# Round-by-round notes on a nanobody against a DUF3806 domain protein

## The chains and the site

The target is a bacterial DUF3806 domain-containing protein, and the binder is a nanobody. Both are numbered sequentially along the chains shown here.

Target sequence: MKVQETPPDQKRLDLIQAVIVDAASLLDVDLKRDSPQAIMQKVNDAVVDLVFERPSPVSEDENPHLVLGALWGAQMARQFHWYWADVVIDEEFKEVAMISPNQEMIIFPFSFTAACIDKQCICTILLAFNMLLENDRIGEISPGTYENIMLMVHHIVPPYELE

Starting binder sequence: QVQLQESGGGLVQAGDSLRLSCTTSGSTFSDYSFGWFRQAPGEEREFGASIWSSGRTFYADSVKGRFTISRDNAKNTVYLQMNSLKAEDTAVYYCAASKYPGFFSGSGYPYWGQGTQVTVSS

Predicted structure:
Amino acid sequence: MKVQETPPDQKRLDLIQAVIVDAASLLDVDLKRDSPQAIMQKVNDAVVDLVFERPSPVSEDENPHLVLGALWGAQMARQFHWYWADVVIDEEFKEVAMISPNQEMIIFPFSFTAACIDKQCICTILLAFNMLLENDRIGEISPGTYENIMLMVHHIVPPYELE
Amino acid sequence: QVQLQESGGGLVQAGDSLRLSCTTSGSTFSDYSFGWFRQAPGEEREFGASIWSSGRTFYADSVKGRFTISRDNAKNTVYLQMNSLKAEDTAVYYCAASKYPGFFSGSGYPYWGQGTQVTVSS
Repeated sequence: MKVQETPPDQKRLDLIQAVIVDAASLLDVDLKRDSPQAIMQKVNDAVVDLVFERPSPVSEDENPHLVLGALWGAQMARQFHWYWADVVIDEEFKEVAMISPNQEMIIFPFSFTAACIDKQCICTILLAFNMLLENDRIGEISPGTYENIMLMVHHIVPPYELE
Repeated sequence: QVQLQESGGGLVQAGDSLRLSCTTSGSTFSDYSFGWFRQAPGEEREFGASIWSSGRTFYADSVKGRFTISRDNAKNTVYLQMNSLKAEDTAVYYCAASKYPGFFSGSGYPYWGQGTQVTVSS
């Protein structure tokens, strides 16, 4: 995967920030007082509730992948100092990503969350966050490699009937 | 599969209003979010407005206050009401649809109409 960062679109960043505020209200979390891990538990639970068609604080018609993905990205920024970026992947696909400070790691909060809700992959959002929080397993990635950590987490999750 | 057909484009003078329509066929309209995008000659395609399946709307700063996006689920139609048109609004306008749209970009929109030309003369 070849990743090229582009200058951030400030209008998109402003919308993401507005959606983060809305998401916090919907999940009944305090963006400053609740810990990032506590917020991530609620994000993960909301995705899982959508997957299993249980009542969720984010309605299916409110584009929950944008709402929950934005809040996930916000916790990556708060806890790990990751940043939002517009990227071009393989010179073709434009995406919004969260990137680690030395471009070692990348996630795609909106498309990954959409894939979880659409049952294309297992929701490993909280697992990935907790693995980064524990920290000592990930320090061997070279700067500038843009390792997709959701693919790394996928390799350790046992297969089950979602596939 | 969603098929989209824009209509309502044309030549108008600065200050005029114009209403674009986007009709859909194939899939369930109410499950989809829609966007209007535009592309001027020699420019990249840019976001104009979007409406979620819930009815929530978003606008680019360049059109906010002048354009209104709306949807009529009974008619499977999305509208873009364009008021106080300016020469800089001259572009091909595209309707796009998605179950999982992106923010302010064509990313996440798999279904696109053919486009309708809007020309604003001053």

Every structure and every change in binding below comes from computation, not from a measurement. Whether any of these designs binds in reality is unknown.

The modelled site on the target is mostly helical. L15, I16, V19 and L66 offer a nonpolar surface, and F110 adds an aromatic ring. Charge surrounds it: K11 and R12 are basic, D22 is acidic, and a loop carries D61, E62 and N63. K94 sits on a strand nearby.

In the starting binder, CDR2 covers the loop and reaches D22, where R56 forms a salt bridge. CDR3 lies over the helices, with F103 and F104 against the nonpolar patch and Y100 and P101 near H65. S33 in CDR1 hydrogen-bonds to N63. Each round tries a mutation on the running best, which at first is this starting binder.

## CDR1 and the start of CDR3

Entry — S33->L, binder against the target: a large predicted regression from the running best. S33 is a small polar CDR1 residue that hydrogen-bonds to the target's N63. With L33 the model finds no placement it trusts, so no new contacts can be read. Leucine is bulkier and its side chain cannot hydrogen-bond, and either difference may contribute. The starting binder remains the running best.

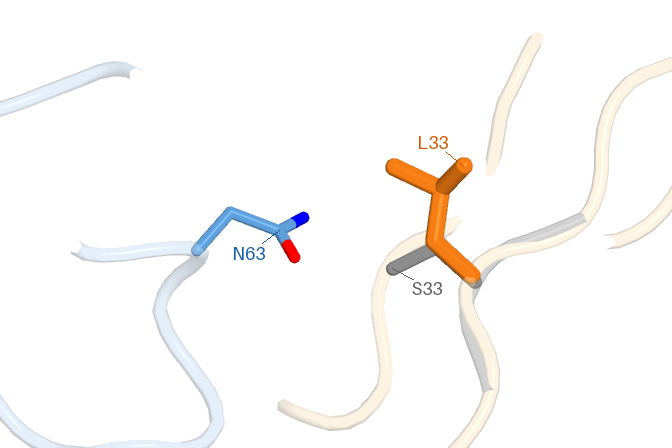
S33->L laid onto the earlier design's pose, with the old side chain in gray, the new one in orange and the target's N63 in blue. The close-ups each come from a single predicted structure, whose polar contacts are dashed; the text counts only contacts that most of the models share.

In comparison to the running best, the binder carrying K99->F shows a large predicted loss of affinity for the target. K99, early in CDR3, makes only marginal contact with the target's N63 and H65. F99 leaves the complex without a reliable pose. So slight a contact does not explain so large a drop, and the cause stays open. The mutation is dropped.

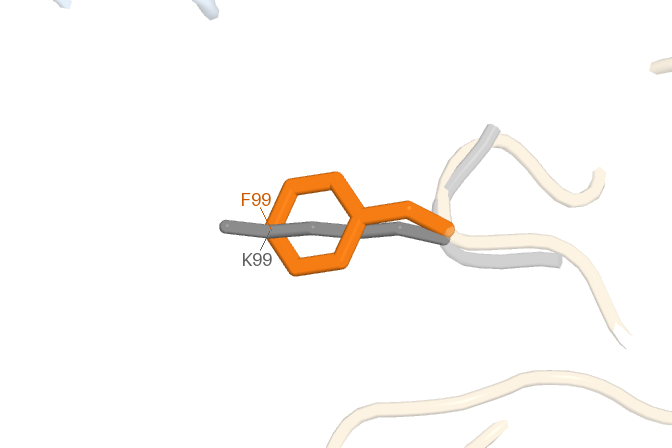
K99->F laid onto the earlier design's pose, where no target residue is close enough to be drawn.

Evaluated S33->H. This binder is predicted to bind far more weakly than the running best. The position is again the CDR1 serine beside the target's N63, and again no dependable pose emerges. Histidine can hydrogen-bond, so polarity alone does not seem to be enough here. Like leucine it is much larger than serine, which suggests that space is tight. S33 stays.

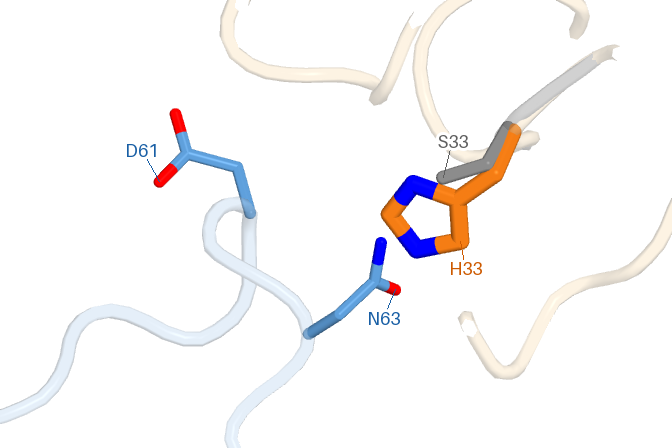
S33->H laid onto the earlier design's pose, beside the target's D61 and N63.

## CDR3 over the helices

Entry — F103->A, binder against the target: a large predicted improvement on the running best. F103 lies in CDR3 against the target's R12, L15, I16, V19, L66 and F110, and its backbone hydrogen-bonds to R12. A103 keeps only I16 and F110. Elsewhere, the binder's F47 gains contact with L15, W52 reaches V67, and S54 adds a hydrogen bond to the backbone of the target's D61, while F58 loses L15. One inference is that a smaller residue lets its neighbours settle closer. The binder with A103 becomes the running best.

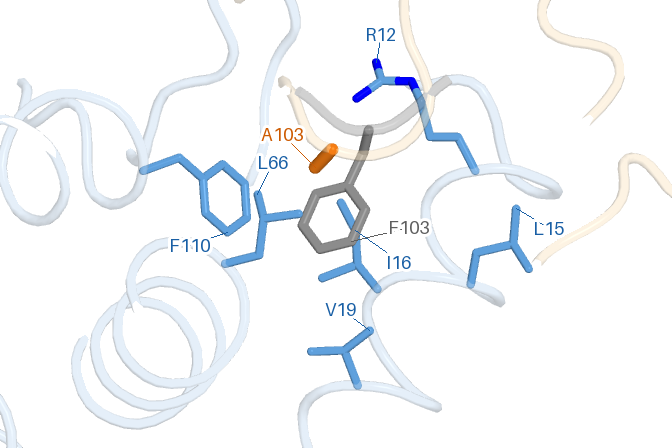
F103->A beside the target's R12, L15, I16, V19, L66 and F110.

## CDR2 beside the acidic residues

In comparison to the running best, the binder carrying R56->Y shows a large predicted loss of affinity for the target. R56, in CDR2, now forms salt bridges with both D22 and E62 of the target. Y56 yields no pose worth reading. Tyrosine is polar but carries no positive charge, so the likely cost is the loss of both ion pairs. R56 is kept.

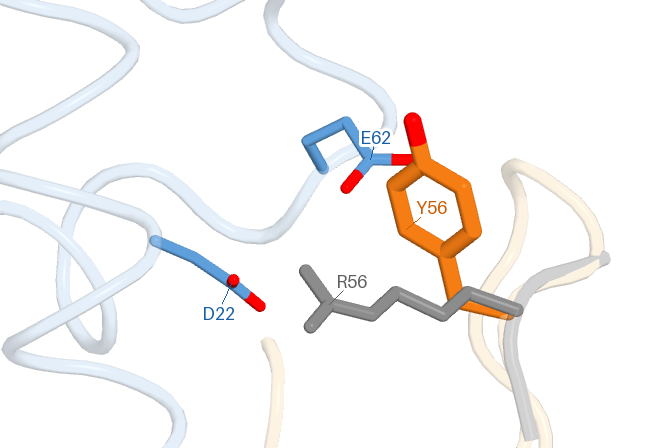
R56->Y laid onto the earlier design's pose, beside the target's D22 and E62.

Evaluated W52->F. This binder is predicted to bind far more weakly than the running best. W52 is the broad aromatic residue of CDR2, resting on the target's E62, N63, L66 and V67. With F52 the model no longer settles on a binding arrangement. Phenylalanine is aromatic too but smaller, so it probably cannot cover the same surface. W52 is retained.

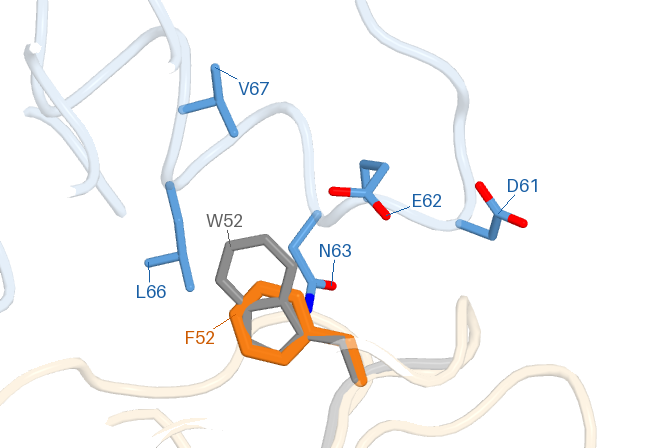
W52->F laid onto the earlier design's pose, beside the target's D61, E62, N63, L66 and V67.

## CDR3 along its length

Entry — F104->Q, binder against the target: a large predicted regression from the running best. F104 neighbours the mutated position 103 and packs against the target's R12, L15, I16 and V19. No trustworthy pose is returned for Q104. Three of those four partners are nonpolar, and a polar amide is probably a poor substitute for an aromatic ring among them. The running best keeps F104.

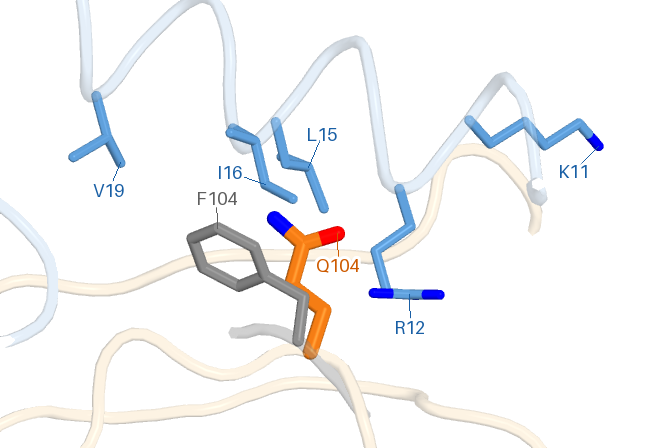
F104->Q laid onto the earlier design's pose, beside the target's K11, R12, L15, I16 and V19.

In comparison to the running best, the binder carrying Y100->W shows a large predicted loss of affinity for the target. Y100, in CDR3, touches the target's H65, A114 and D118 and also hydrogen-bonds to D118. W100 gives no interface that can be read with confidence. Tryptophan is larger and lacks tyrosine's hydroxyl, and this single swap cannot say which matters. Y100 stays.

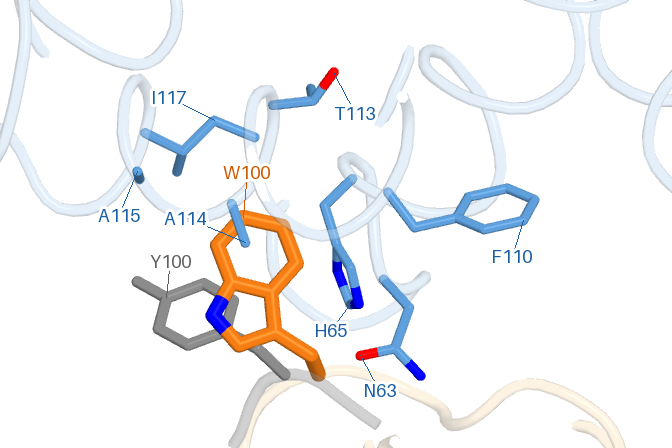
Y100->W laid onto the earlier design's pose, beside target residues including N63, H65, F110 and I117.

Evaluated G108->N. This binder is predicted to bind far more weakly than the running best. G108 sits late in CDR3 and has no steady contact with the target, and N108 leaves the model without a clear pose. The contacts therefore offer no explanation. Glycine is unusually flexible, so the loop's own shape may be what suffers, but that is a guess. G108 is restored.

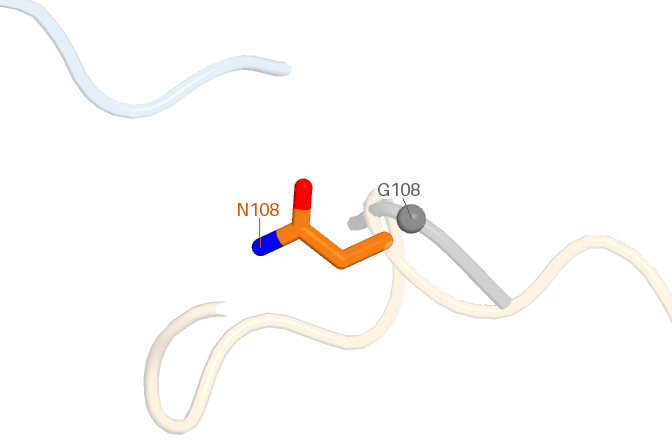
G108->N laid onto the earlier design's pose, where no target residue is close enough to be drawn.

Entry — A103->L, binder against the target: a large predicted regression from the running best. This returns bulk to position 103, and here a pose can be read. L103 packs on the target's L15, L66 and F110, and its backbone hydrogen-bonds to R12. The binder's E44 pairs with K94, F58 regains L15, and F104 gains a backbone hydrogen bond to R12. In exchange, F47 loses L15, W52 loses V67 and F104 loses I16. More contacts at 103 do not help, which fits the idea that a large side chain here displaces its neighbours. A103 stays.

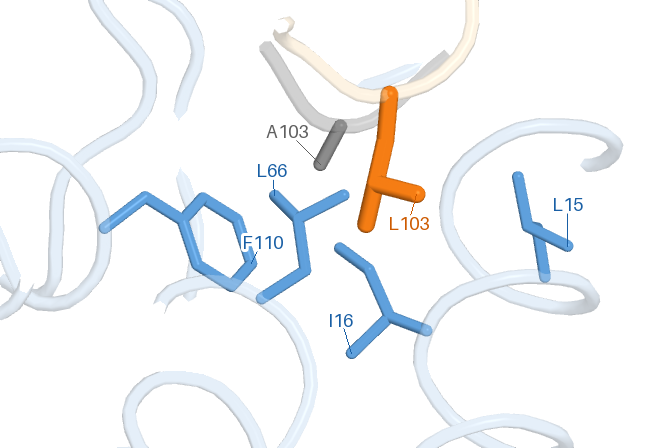
A103->L beside the target's L15, I16, L66 and F110.

## CDR2 from the loop to the helix

In comparison to the running best, the binder carrying W52->N shows a large predicted loss of affinity for the target. W52 still covers the target's E62, N63, L66 and V67, and N52 leaves no credible pose. Asparagine is small and not aromatic. Together with the phenylalanine result, this suggests that the site needs tryptophan's full breadth. W52 remains.

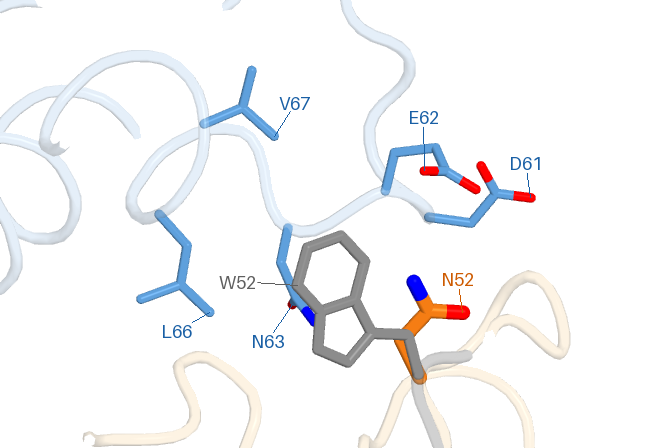
W52->N laid onto the earlier design's pose, beside the target's D61, E62, N63, L66 and V67.

Evaluated R56->F. This binder is predicted to bind far more weakly than the running best. R56 faces the acidic pair D22 and E62 on the target, and F56 produces no confident arrangement. Like tyrosine before it, phenylalanine has no positive charge to offer, so the same inference holds. R56 is kept again.

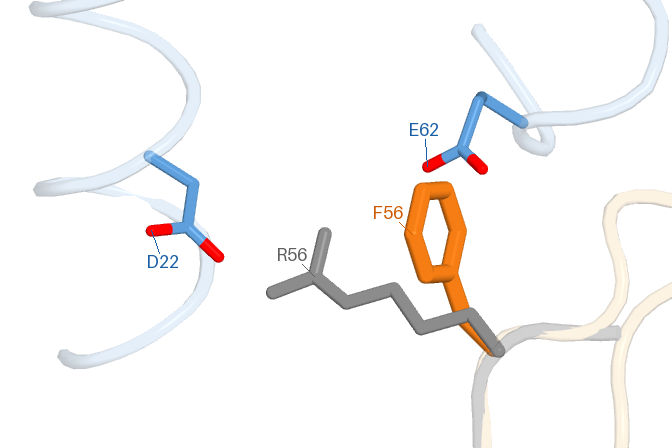
R56->F laid onto the earlier design's pose, beside the target's D22 and E62.

Entry — F58->Y, binder against the target: a clear predicted improvement on the running best. F58, in CDR2, packs only on the target's V19. Y58 packs on A18, V19 and D22 and hydrogen-bonds to D22. S53 now packs on the target's D61, and the backbone of A103 hydrogen-bonds to R12. Y100 loses A114 and all contact with D118, so those contacts look dispensable. Tyrosine keeps the ring and adds a hydroxyl, which probably suits a spot that is part nonpolar, part acidic. The binder with A103 and Y58 is the new running best.

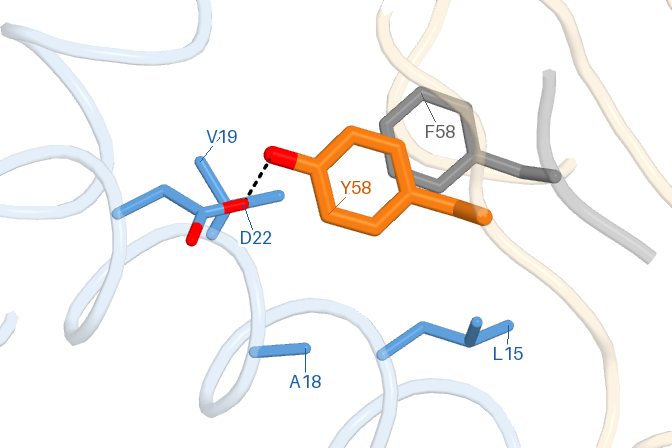
F58->Y beside the target's L15, A18, V19 and D22.

In comparison to the running best, the binder carrying S54->W shows a large predicted loss of affinity for the target. S54, in CDR2, hydrogen-bonds to the target's D61 and E62 through its side chain and to D61 through its backbone. W54 packs on D61, E62 and N63 but makes none of those hydrogen bonds. R56 also loses its salt bridge with E62, while Y100 regains A114. Tryptophan is probably too bulky for a place where a small polar residue fits. S54 is restored.

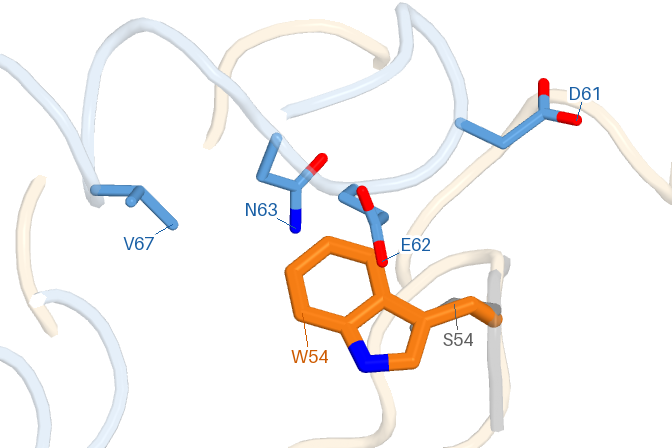
S54->W beside the target's D61, E62, N63 and V67.

## CDR3 beside N63 and H65

Evaluated P101->M. This binder is predicted to bind far more weakly than the running best. P101, in CDR3, packs on the target's N63, and its backbone hydrogen-bonds to H65. M101 keeps that hydrogen bond but trades N63 for L66, and S53 no longer packs on the target's D61. These changes look small beside the outcome. Methionine is far more flexible than proline, so lost rigidity may play a part. P101 stays.

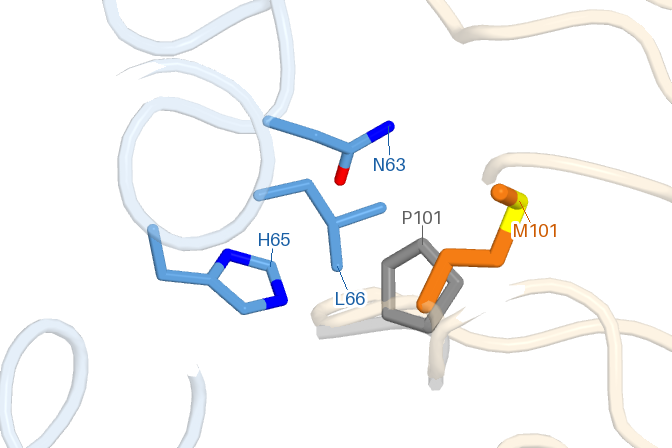
P101->M beside the target's N63, H65 and L66.

Entry — P101->D, binder against the target: a large predicted regression from the running best. The same proline is replaced, this time by a charged residue, and no reliable pose results. Aspartate also lacks proline's rigid ring, so the reading from methionine still fits, though neither swap proves it. The running best is unchanged.

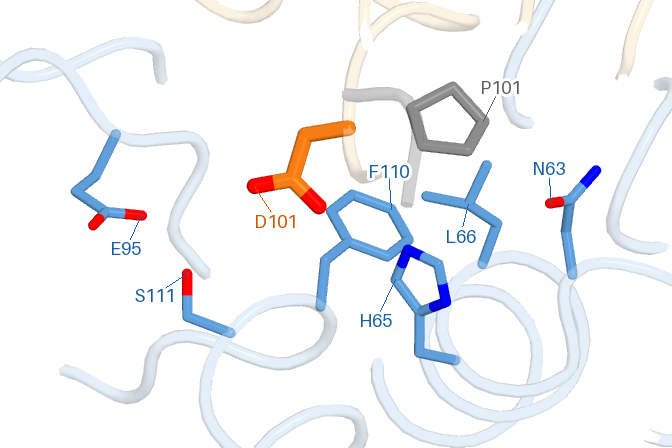
P101->D laid onto the earlier design's pose, beside target residues including N63, H65, L66 and F110.

## The whole binder

The overall best is the binder carrying F103->A/F58->Y, predicted to bind far more strongly than the starting design, with a confident modelled interface.

Final binder sequence: QVQLQESGGGLVQAGDSLRLSCTTSGSTFSDYSFGWFRQAPGEEREFGASIWSSGRTYYADSVKGRFTISRDNAKNTVYLQMNSLKAEDTAVYYCAASKYPGAFSGSGYPYWGQGTQVTVSS

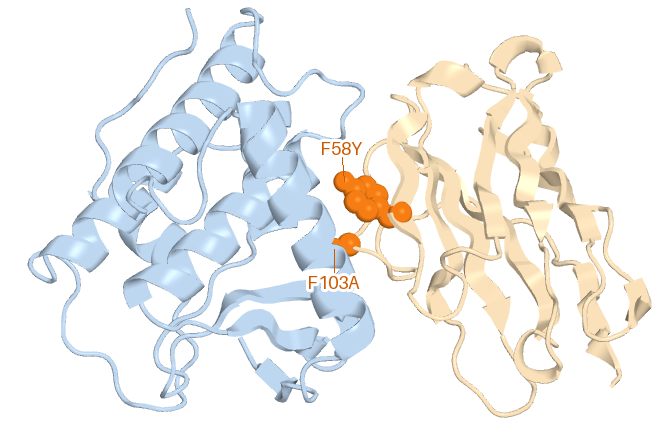
The whole final complex, with the target in pale blue, the binder in pale orange and the side chains that differ from the start as orange spheres.

## What this target wants from a binder

The predictions favor a CDR2 that does several jobs at once. Position 52 wants tryptophan, since both smaller replacements fail. Position 56 wants a positive charge facing the target's D22 and E62, and uncharged aromatics do not replace it. Position 58 does better with tyrosine than with phenylalanine, next to V19 and D22. Position 54 favors a small polar residue that can hydrogen-bond to the loop at D61 and E62, though only tryptophan was tried against it.

In CDR3, position 104 favors an aromatic ring on L15, I16 and V19, while position 103 favors a small residue: alanine is predicted to beat both phenylalanine and leucine. Filling every gap with bulk is therefore a mistake to avoid. Proline at 101 and tyrosine at 100 are best left alone, although the reasons are less certain. In CDR1, position 33 favors serine over larger residues, polar or not.

K99 and G108 are a caution. They touch the target little or not at all, yet changing either is predicted to be costly, so a lack of contact does not make a position free to change.